The target is small ribosomal subunit protein bS6 from an unclassified member of the Spirochaetota.

Target sequence: MRAYEAVLIFRPEGDLLAGGREFVKTLFSGGGCKVLKEEDMGDRLLAYAVKKSKRGFYVFYELEAEPESIHAMDKALKLRNEILKYLFIRKEE

Starting nanobody, numbered sequentially along the chain: EVQLVESGGGLVQAGGSLRLSCVASGITVRDHYIAWYRQPPGNERDWVATIFGSSLRYADSVKGRFTVSRDNAKNTLYLQMNSLEPEDTATYYCWDLLNNIWGQGTLVTVSS

Co-folded model of the target and the binder:
């Protein structure tokens, strides 16, 4: 297990936001992550449009996960319309 | 088309055992992150266990009682559930992480 920080940016529209958050909850649990912190950072204007959205809902996470789980989750996140952008950063020990 | 089909659920007395099966088509269980979840009556789905490659992970509530295994020749994932308790009563689902595909579920009822 390694420590990670993650920022996920969801589509901010009601049903898409709810669906995206539900998907990420499933993804992190099924991927074997321990979610240490989850902080809603709110709806924000993007520097440029992403997937035709000018706004996104930001959520910050602190996670413990295996590196191979991060790779699998990365592949899954790329397929989701509900997710505008995401970034995982491995924390130094 | 990716499909997952669970089976093996039923009524069992507390302390008993059941083996659930998840038969996959359209994917290879060897190469996919597949997890077991359960949904107790009137509650949200809870994660149970995940298998990927040689990696196995279990929720604390089932650790030591449940075992995940697979049969690559039959493209099937198993959940061996031992020492069942009434709180294990739920519909059990398998889930493919990459495709976000769920099976239809199989009901397990553990009576006192």
């Amino acid at each position: 297990m390694r420590a990670y920080e993650a920022v996920l940016i969801f589509r901010p529209e009601g049903d898409l936001l709810a669906g995206g958050r539900e998907f990420v909850k499933t993804l992190f649990s099924g991927g074997g992550c321990k979610v240490l912190k989850e902080e809603d950072m709110g709806d924000r204007l993007l520097a440029y449009a992403v997937k035709k959205s000018k706004r996104g809902f930001y959520v910050f996470y602190e996670l413990e996960a295996e590196p191979e789980s991060i790779h699998a989750m990365d592949k899954a996140l790329k397929l989701r319309n509900e997710i505008l952008k995401y970034l995982f950063i491995r924390k130094e020990e | 088309e990716v499909q997952l089909v669970e089976s093996g659920g039923g009524l069992v007395q507390a302390g008993g055992s059941l083996r659930l099966s998840c038969v996959a088509s359209g994917i290879t269980v060897r190469d996919h992150y597949i997890a077991w979840y359960r949904q107790p009556p009137g509650n949200e789905r809870d994660w149970v266990a995940t298998i990927f490659g040689s990696s196995l992970r279990y929720a604390d509530s089932v650790k030591g009682r449940f075992t995940v295994s697979r049969d690559n020749a039959k493209n099937t994932l198993y959940l061996q559930m031992n020492s069942l308790e009434p709180e294990d009563t739920a519909t059990y689902y398998c889930w493919d992480l990459l495709n976000n595909i769920w099976g239809q579920g199989t009901l397990v009822t553990v009576s006192s």

All structures and changes in binding described here come from computation, not from experiment.

The first variant carries R57K in CDR2 of the nanobody and is predicted to bind more weakly than the starting design. Arg57 lies against Gly32 and Glu66, both in loops of the target. Lysine keeps the positive charge but lacks the broad, flat guanidinium group, which may matter for that fit. The mutant complex cannot be modelled reliably, so this explanation is tentative, and Arg57 stays.

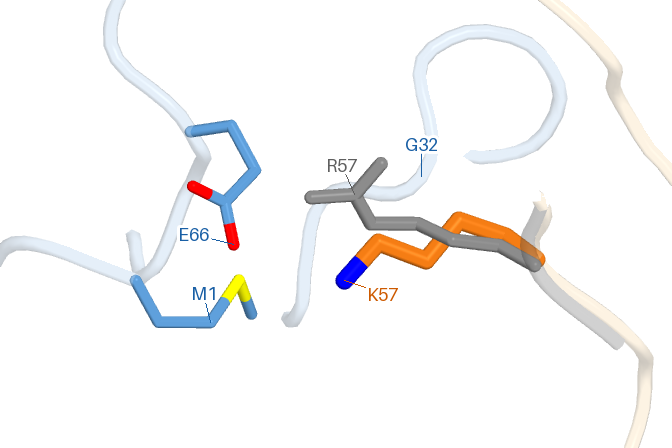
R57K beside target residues Met1, Gly32 and Glu66, with the old side chain in gray, the new one in orange and the target's residues in blue. Here and below, any dashes link polar atoms that lie close in one sampled model; only those that persist from model to model count as bonds in the text.

With F52Q, also in CDR2, predicted affinity falls. Phe52 has no consistent contact with the target in the starting design, and the glutamine variant has no dependable binding geometry, so contacts do not explain the loss. A nonpolar side chain may help to support the loop. The starting design remains the best design so far.

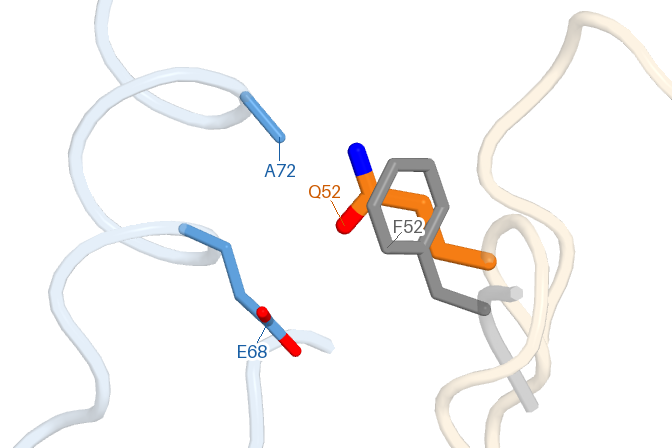
F52Q, shown with Glu68 and Ala72 of the target.

The CDR3 mutation L97Y gives a far poorer predicted binder and is discarded. Leu97 rests on a nonpolar patch formed by the target's helical residues Leu27, Ala72 and Met73. Tyrosine would bring a rigid ring and a hydroxyl group that is costly to bury without a partner. Either could disrupt the fit, although the placement of this variant on the target is too uncertain to tell.

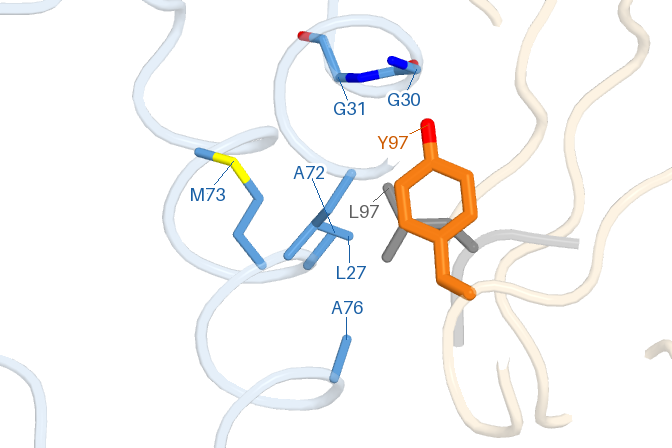
L97Y among target residues Leu27, Gly30, Gly31, Ala72, Met73 and Ala76.

N99H, two residues further along CDR3, is expected to enhance affinity. Neither asparagine nor histidine makes a lasting contact with the target here, but in CDR2 the binder's Ser55 gains a hydrogen bond to the target's Glu68. The benefit therefore seems indirect, perhaps arising from the shape of CDR3 or the way the nanobody sits. The N99H variant becomes the best design so far.

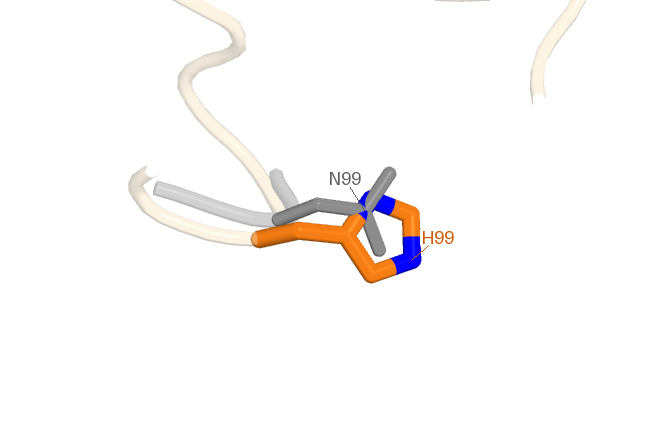
N99H, with no target residue near enough to be drawn.

Adding L98I in CDR3 is predicted to destabilize the complex greatly. Leu98 fits against Lys75, Ala76 and Leu79 on a target helix, whereas isoleucine only grazes Ala72, Ala76 and Leu79. The binder's Phe52 gains contact with the target's Glu68, but its Tyr33 and Trp95 lose their packing against the target's Ser69 and Gly30, respectively. Since leucine and isoleucine are isomers, shape is the likely cause: branching next to the backbone leaves less bulk at the tip, where it meets the helix. Leu98 is retained.

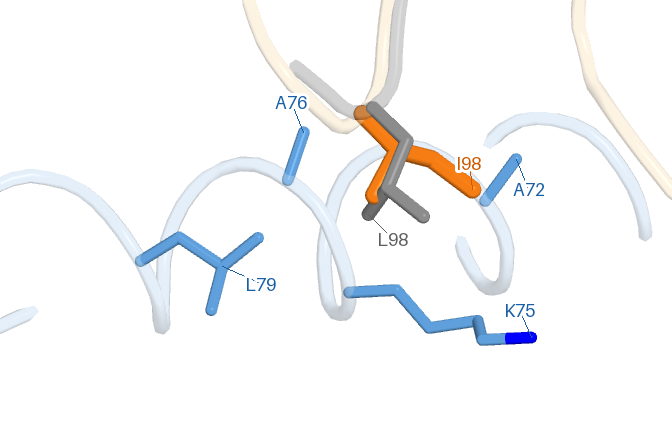
L98I facing Ala72, Lys75, Ala76 and Leu79 of the target.

R57K, now made in the design carrying N99H, leaves predicted affinity about the same. In this setting Arg57 touches the target's Glu66 and donates a hydrogen bond to its Ser69. Lysine replaces these with a salt bridge to Glu66, while the binder's Asn100 gains contact with the target's Arg80. The exchange appears roughly even and is not adopted. Compared with the earlier R57K variant, it shows that a mutation's predicted effect can depend on the rest of the sequence.

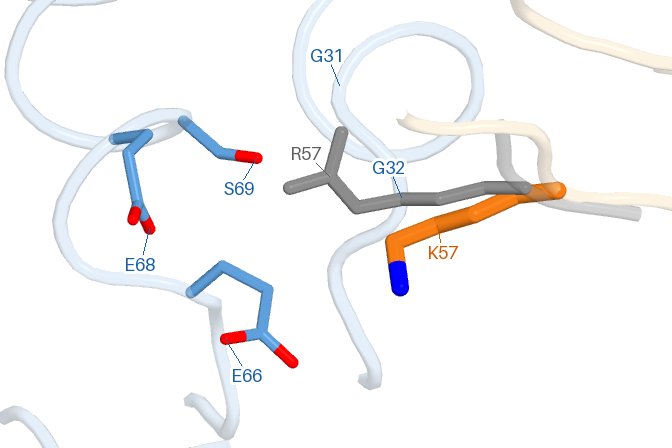
R57K near target residues Gly31, Gly32, Glu66, Glu68 and Ser69.

The H99D variant is predicted to bind much more weakly than the best design so far. His99 has no regular partner on the target, and the aspartate variant yields no trustworthy arrangement of the complex, so no particular contact accounts for the result. A negative charge may disturb CDR3, close to the contacting residues Leu97 and Leu98. Histidine is kept.

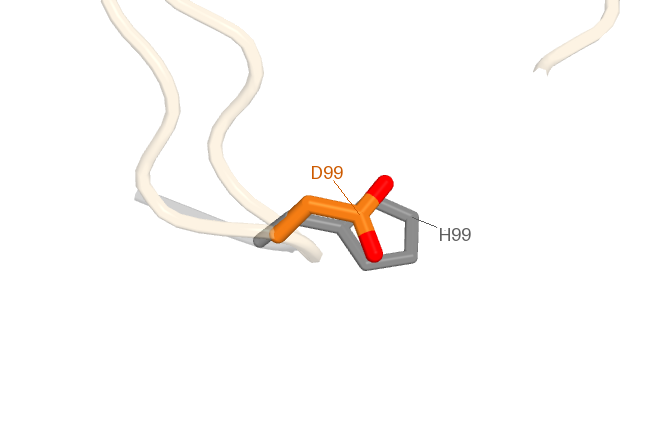
H99D, where no target residue lies close enough to appear.

A35L, in CDR1, is expected to reduce affinity sharply. Ala35 only brushes the target's Gly30, and leucine makes fuller contact with it. The binder's Trp95, Leu97 and Asn100 also gain contacts, with the target's Phe23, Ala76 and Arg80, respectively. However, the binder's Tyr33 loses both its hydrogen bond and its packing with the target's Ser69, and its Tyr37 no longer rests against Gly30. The larger side chain probably acts as a wedge that displaces its neighbours, and the mutation is dropped.

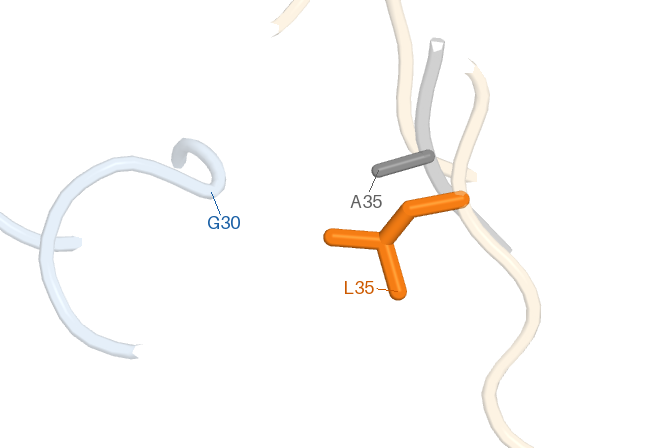
A35L opposite the target's Gly30.

With L98W, predicted affinity falls steeply. The leucine being replaced meets Lys75, Ala76 and Leu79 of the target, and the much larger indole may not fit against that stretch of helix. This remains an inference, because the tryptophan variant cannot be placed on the target with any certainty. N99H is still the only mutation carried forward.

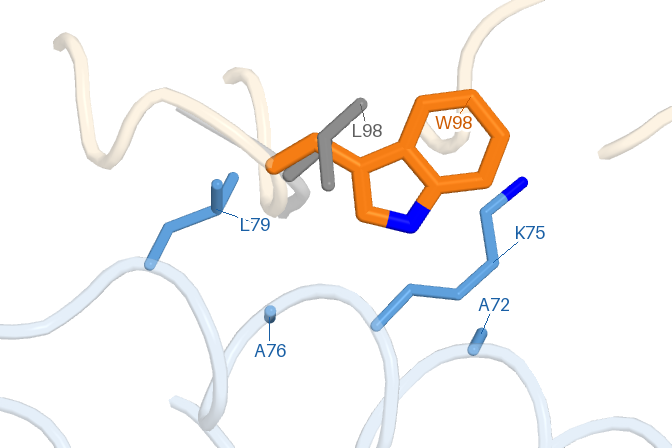
L98W alongside target residues Ala72, Lys75, Ala76 and Leu79.

The L97M variant is predicted to bind more tightly. In the N99H design, Leu97 contacts the target's Leu27 and Ala72; methionine keeps both and also reaches Met73. Its unbranched, flexible side chain plausibly extends further into the nonpolar patch without adding width. Elsewhere, the binder's Asn100 gains contact with the target's Arg80, and its Trp95 loses contact with the target's Gly30. L97M joins N99H in the best design so far.

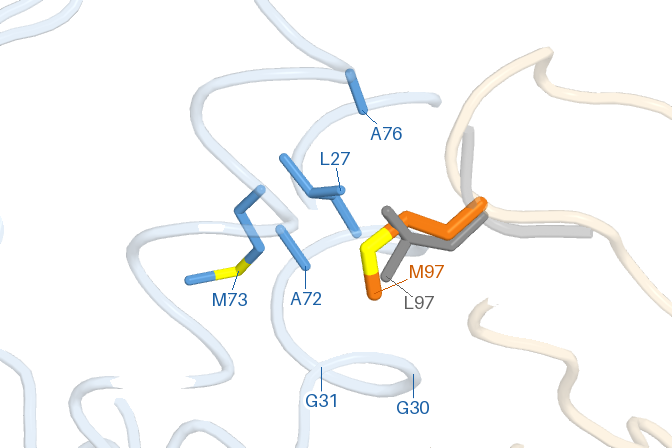
L97M with the target's Leu27, Gly30, Gly31, Ala72, Met73 and Ala76.

Introducing Y33T into CDR1 produces a better predicted binder. By this stage Tyr33 leans only on the target's Ala72, which threonine scarcely reaches, so the position's own contacts do not explain the gain. New contacts appear nearby, however: Trp47, Thr50 and Phe52 of the binder meet Gly32, Gly30 and Glu68 of the target, respectively. Removing the ring may let this face of the nanobody settle closer. Y33T is carried forward with L97M and N99H.

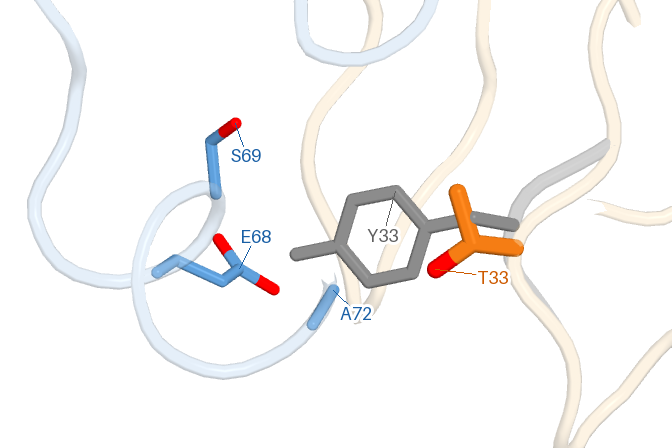
Y33T next to Glu68, Ser69 and Ala72 of the target.

On this background, M97F is predicted to destabilize the complex. Phenylalanine keeps contact with the target's Leu27 and Ala72 but gives up Met73 and lies against Gly30 and Gly31. The binder's Thr33 and Phe52 gain packing with Ala72, and its Trp95 with the target's Phe23, while its Tyr37 and Thr50 lose packing with Gly30, and Phe52 leaves the target's Glu68. The ring seems to spread sideways and shift the surrounding interface, which would also fit the result with tyrosine. Met97 stays.

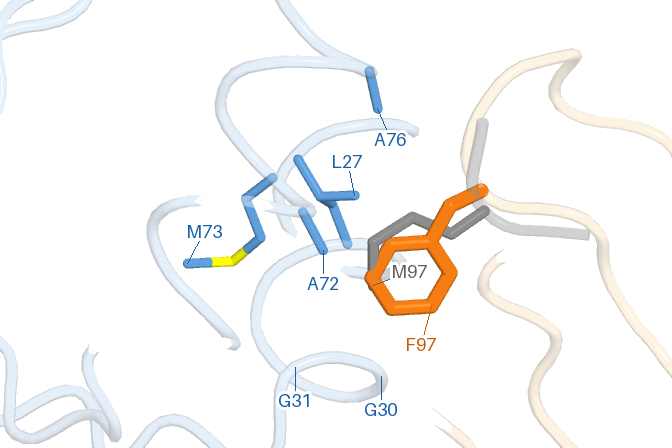
M97F amid target residues Leu27, Gly30, Gly31, Ala72, Met73 and Ala76.

M97V is expected to reduce affinity greatly. Where methionine engages the target's Leu27, Ala72 and Met73, valine makes only glancing contact with Leu27 and Ala76. It is probably too short to fill the site, so nonpolar character alone does not appear sufficient. New contacts from the binder's Phe52 and Arg57 to the target's Glu66 and Met1, respectively, do not compensate, and methionine is again retained.

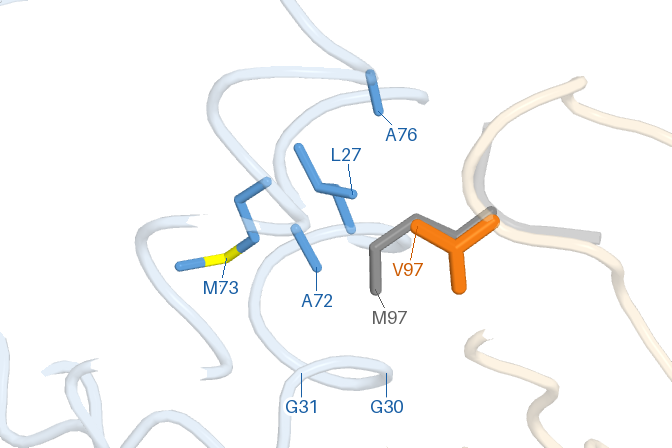
M97V, shown with Leu27, Gly30, Gly31, Ala72, Met73 and Ala76 of the target.

The L98S variant is a poorer predicted binder and is set aside. In the best design so far, Leu98 sits against the target's Lys75 and Leu79, while the small, polar serine only skims Ala76 and Leu79. The backbone hydrogen bond from the binder's Gly53 to the target's Glu68 also disappears. The likely cost is a loss of buried nonpolar surface, to which even a lysine can contribute through its hydrocarbon stem.

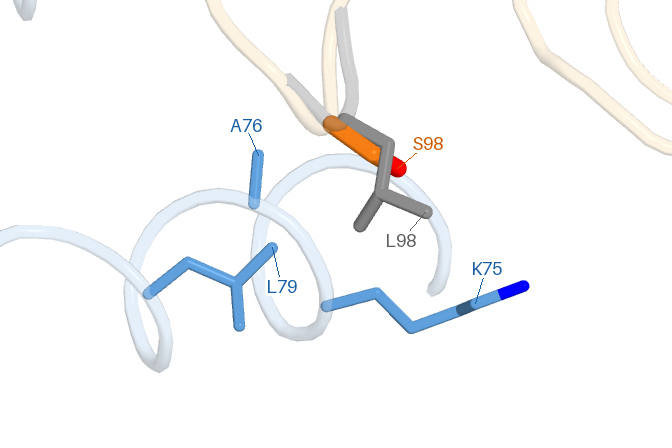
L98S beside the target's Lys75, Ala76 and Leu79.

When S55R is made in CDR2, predicted affinity falls. Ser55 forms a hydrogen bond with the target's Glu68, and the longer arginine instead forms a salt bridge with Glu66. The binder's Trp47 also loses contact with the target's Gly30. Glu66 is already paired with the binder's Arg57, so a second positive charge may add too little to repay the lost interactions. Serine is kept.

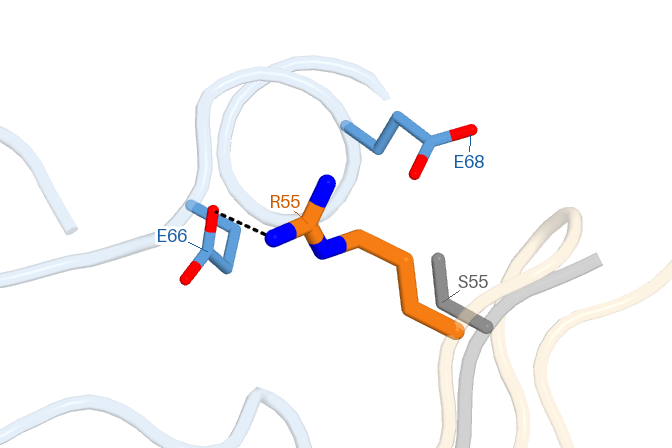
S55R with target residues Glu66 and Glu68.

The F52L variant is predicted to bind about as tightly as the best design so far. Leucine covers the target's Glu68 and Ser69 as phenylalanine does, suggesting that an aromatic ring is not essential here. The binder loses the contact of Trp47 with the target's Gly32, the backbone hydrogen bond of Gly53 to Glu68 and the salt bridge of Arg57 with Glu66; why these losses cost so little is unclear. With no advantage from the mutation, Phe52 remains.

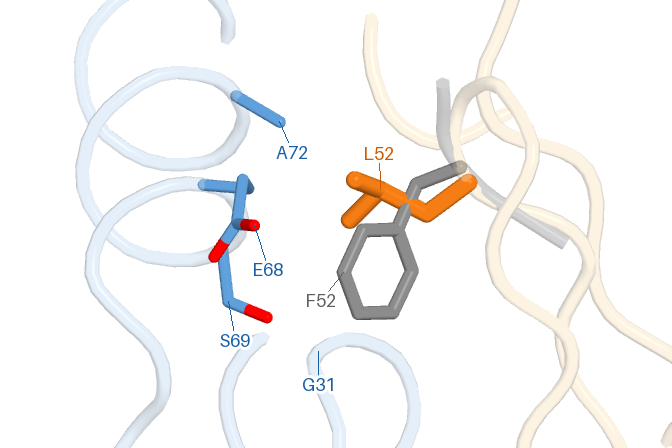
F52L near Gly31, Glu68, Ser69 and Ala72 of the target.

With L98V, the nanobody is predicted to bind more weakly. Leucine's close fit against the target's Lys75 and Leu79 gives way to marginal contacts with Ala72, Lys75, Ala76 and Leu79, although the binder's Thr33 meets Ala72 more fully. Like isoleucine, valine branches next to the backbone and seems unable to put enough bulk against the helix. The mutation is not adopted.

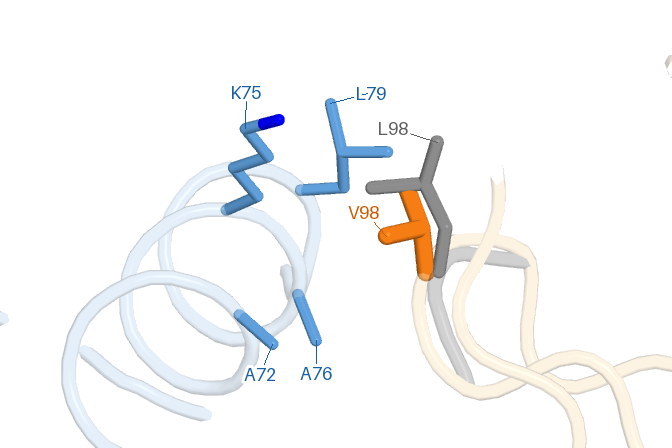
L98V opposite target residues Ala72, Lys75, Ala76 and Leu79.

The best design overall combines Y33T, L97M and N99H. It is predicted to bind far more tightly than the starting nanobody, and its interface is modelled with confidence.

Final sequence: EVQLVESGGGLVQAGGSLRLSCVASGITVRDHTIAWYRQPPGNERDWVATIFGSSLRYADSVKGRFTVSRDNAKNTLYLQMNSLEPEDTATYYCWDMLHNIWGQGTLVTVSS

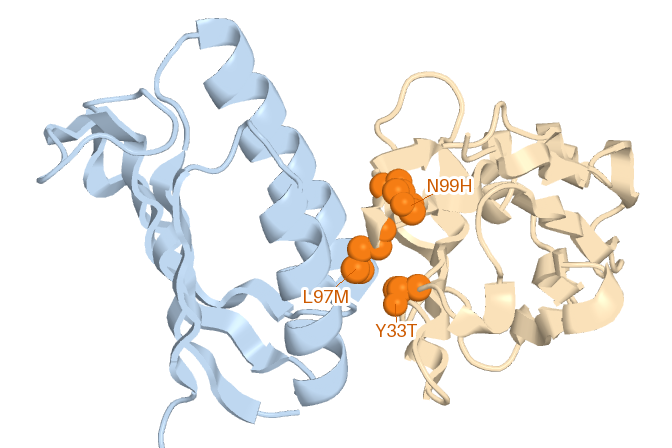
The whole final complex, with the target in pale blue, the binder in pale orange and the side chains that differ from the start as orange spheres.

Against this target, the predictions favor a binder whose CDR3 presents nonpolar side chains of particular shapes to the helices. At binder position 97 they favor a long, flexible methionine that reaches the target's Leu27, Ala72 and Met73, with leucine next and aromatic rings or valine disfavored. At position 98, facing the target's Lys75 and Leu79, they prefer leucine to isoleucine, valine, serine and tryptophan. At position 99 they prefer histidine to asparagine and strongly disfavor aspartate, for reasons the contacts do not reveal.

Much of the remaining modelled interface comes from binder residues that are never varied, so their best side chains are unknown. Tyr37, Trp47, Thr50, Trp95 and Trp102 cover the target's stretch from Thr26 to Gly32, with Tyr37 and Thr50 hydrogen bonding to its backbone. The binder's Glu44 pairs with the target's Lys25, and its Asn100 meets the target's Phe23 and Arg80. Small side chains are favored nearby, threonine at binder position 33 and alanine at 35, probably because they allow a close approach.

In CDR2, the predictions favor phenylalanine or leucine at position 52, serine at 55 to hydrogen bond with the target's Glu68, and arginine at 57 to pair with its Glu66, lysine being an equal substitute in only one of the backgrounds tried. They argue against glutamine at 52 and arginine at 55, and against added bulk that wins a new contact by unsettling the fit around the target's Gly30.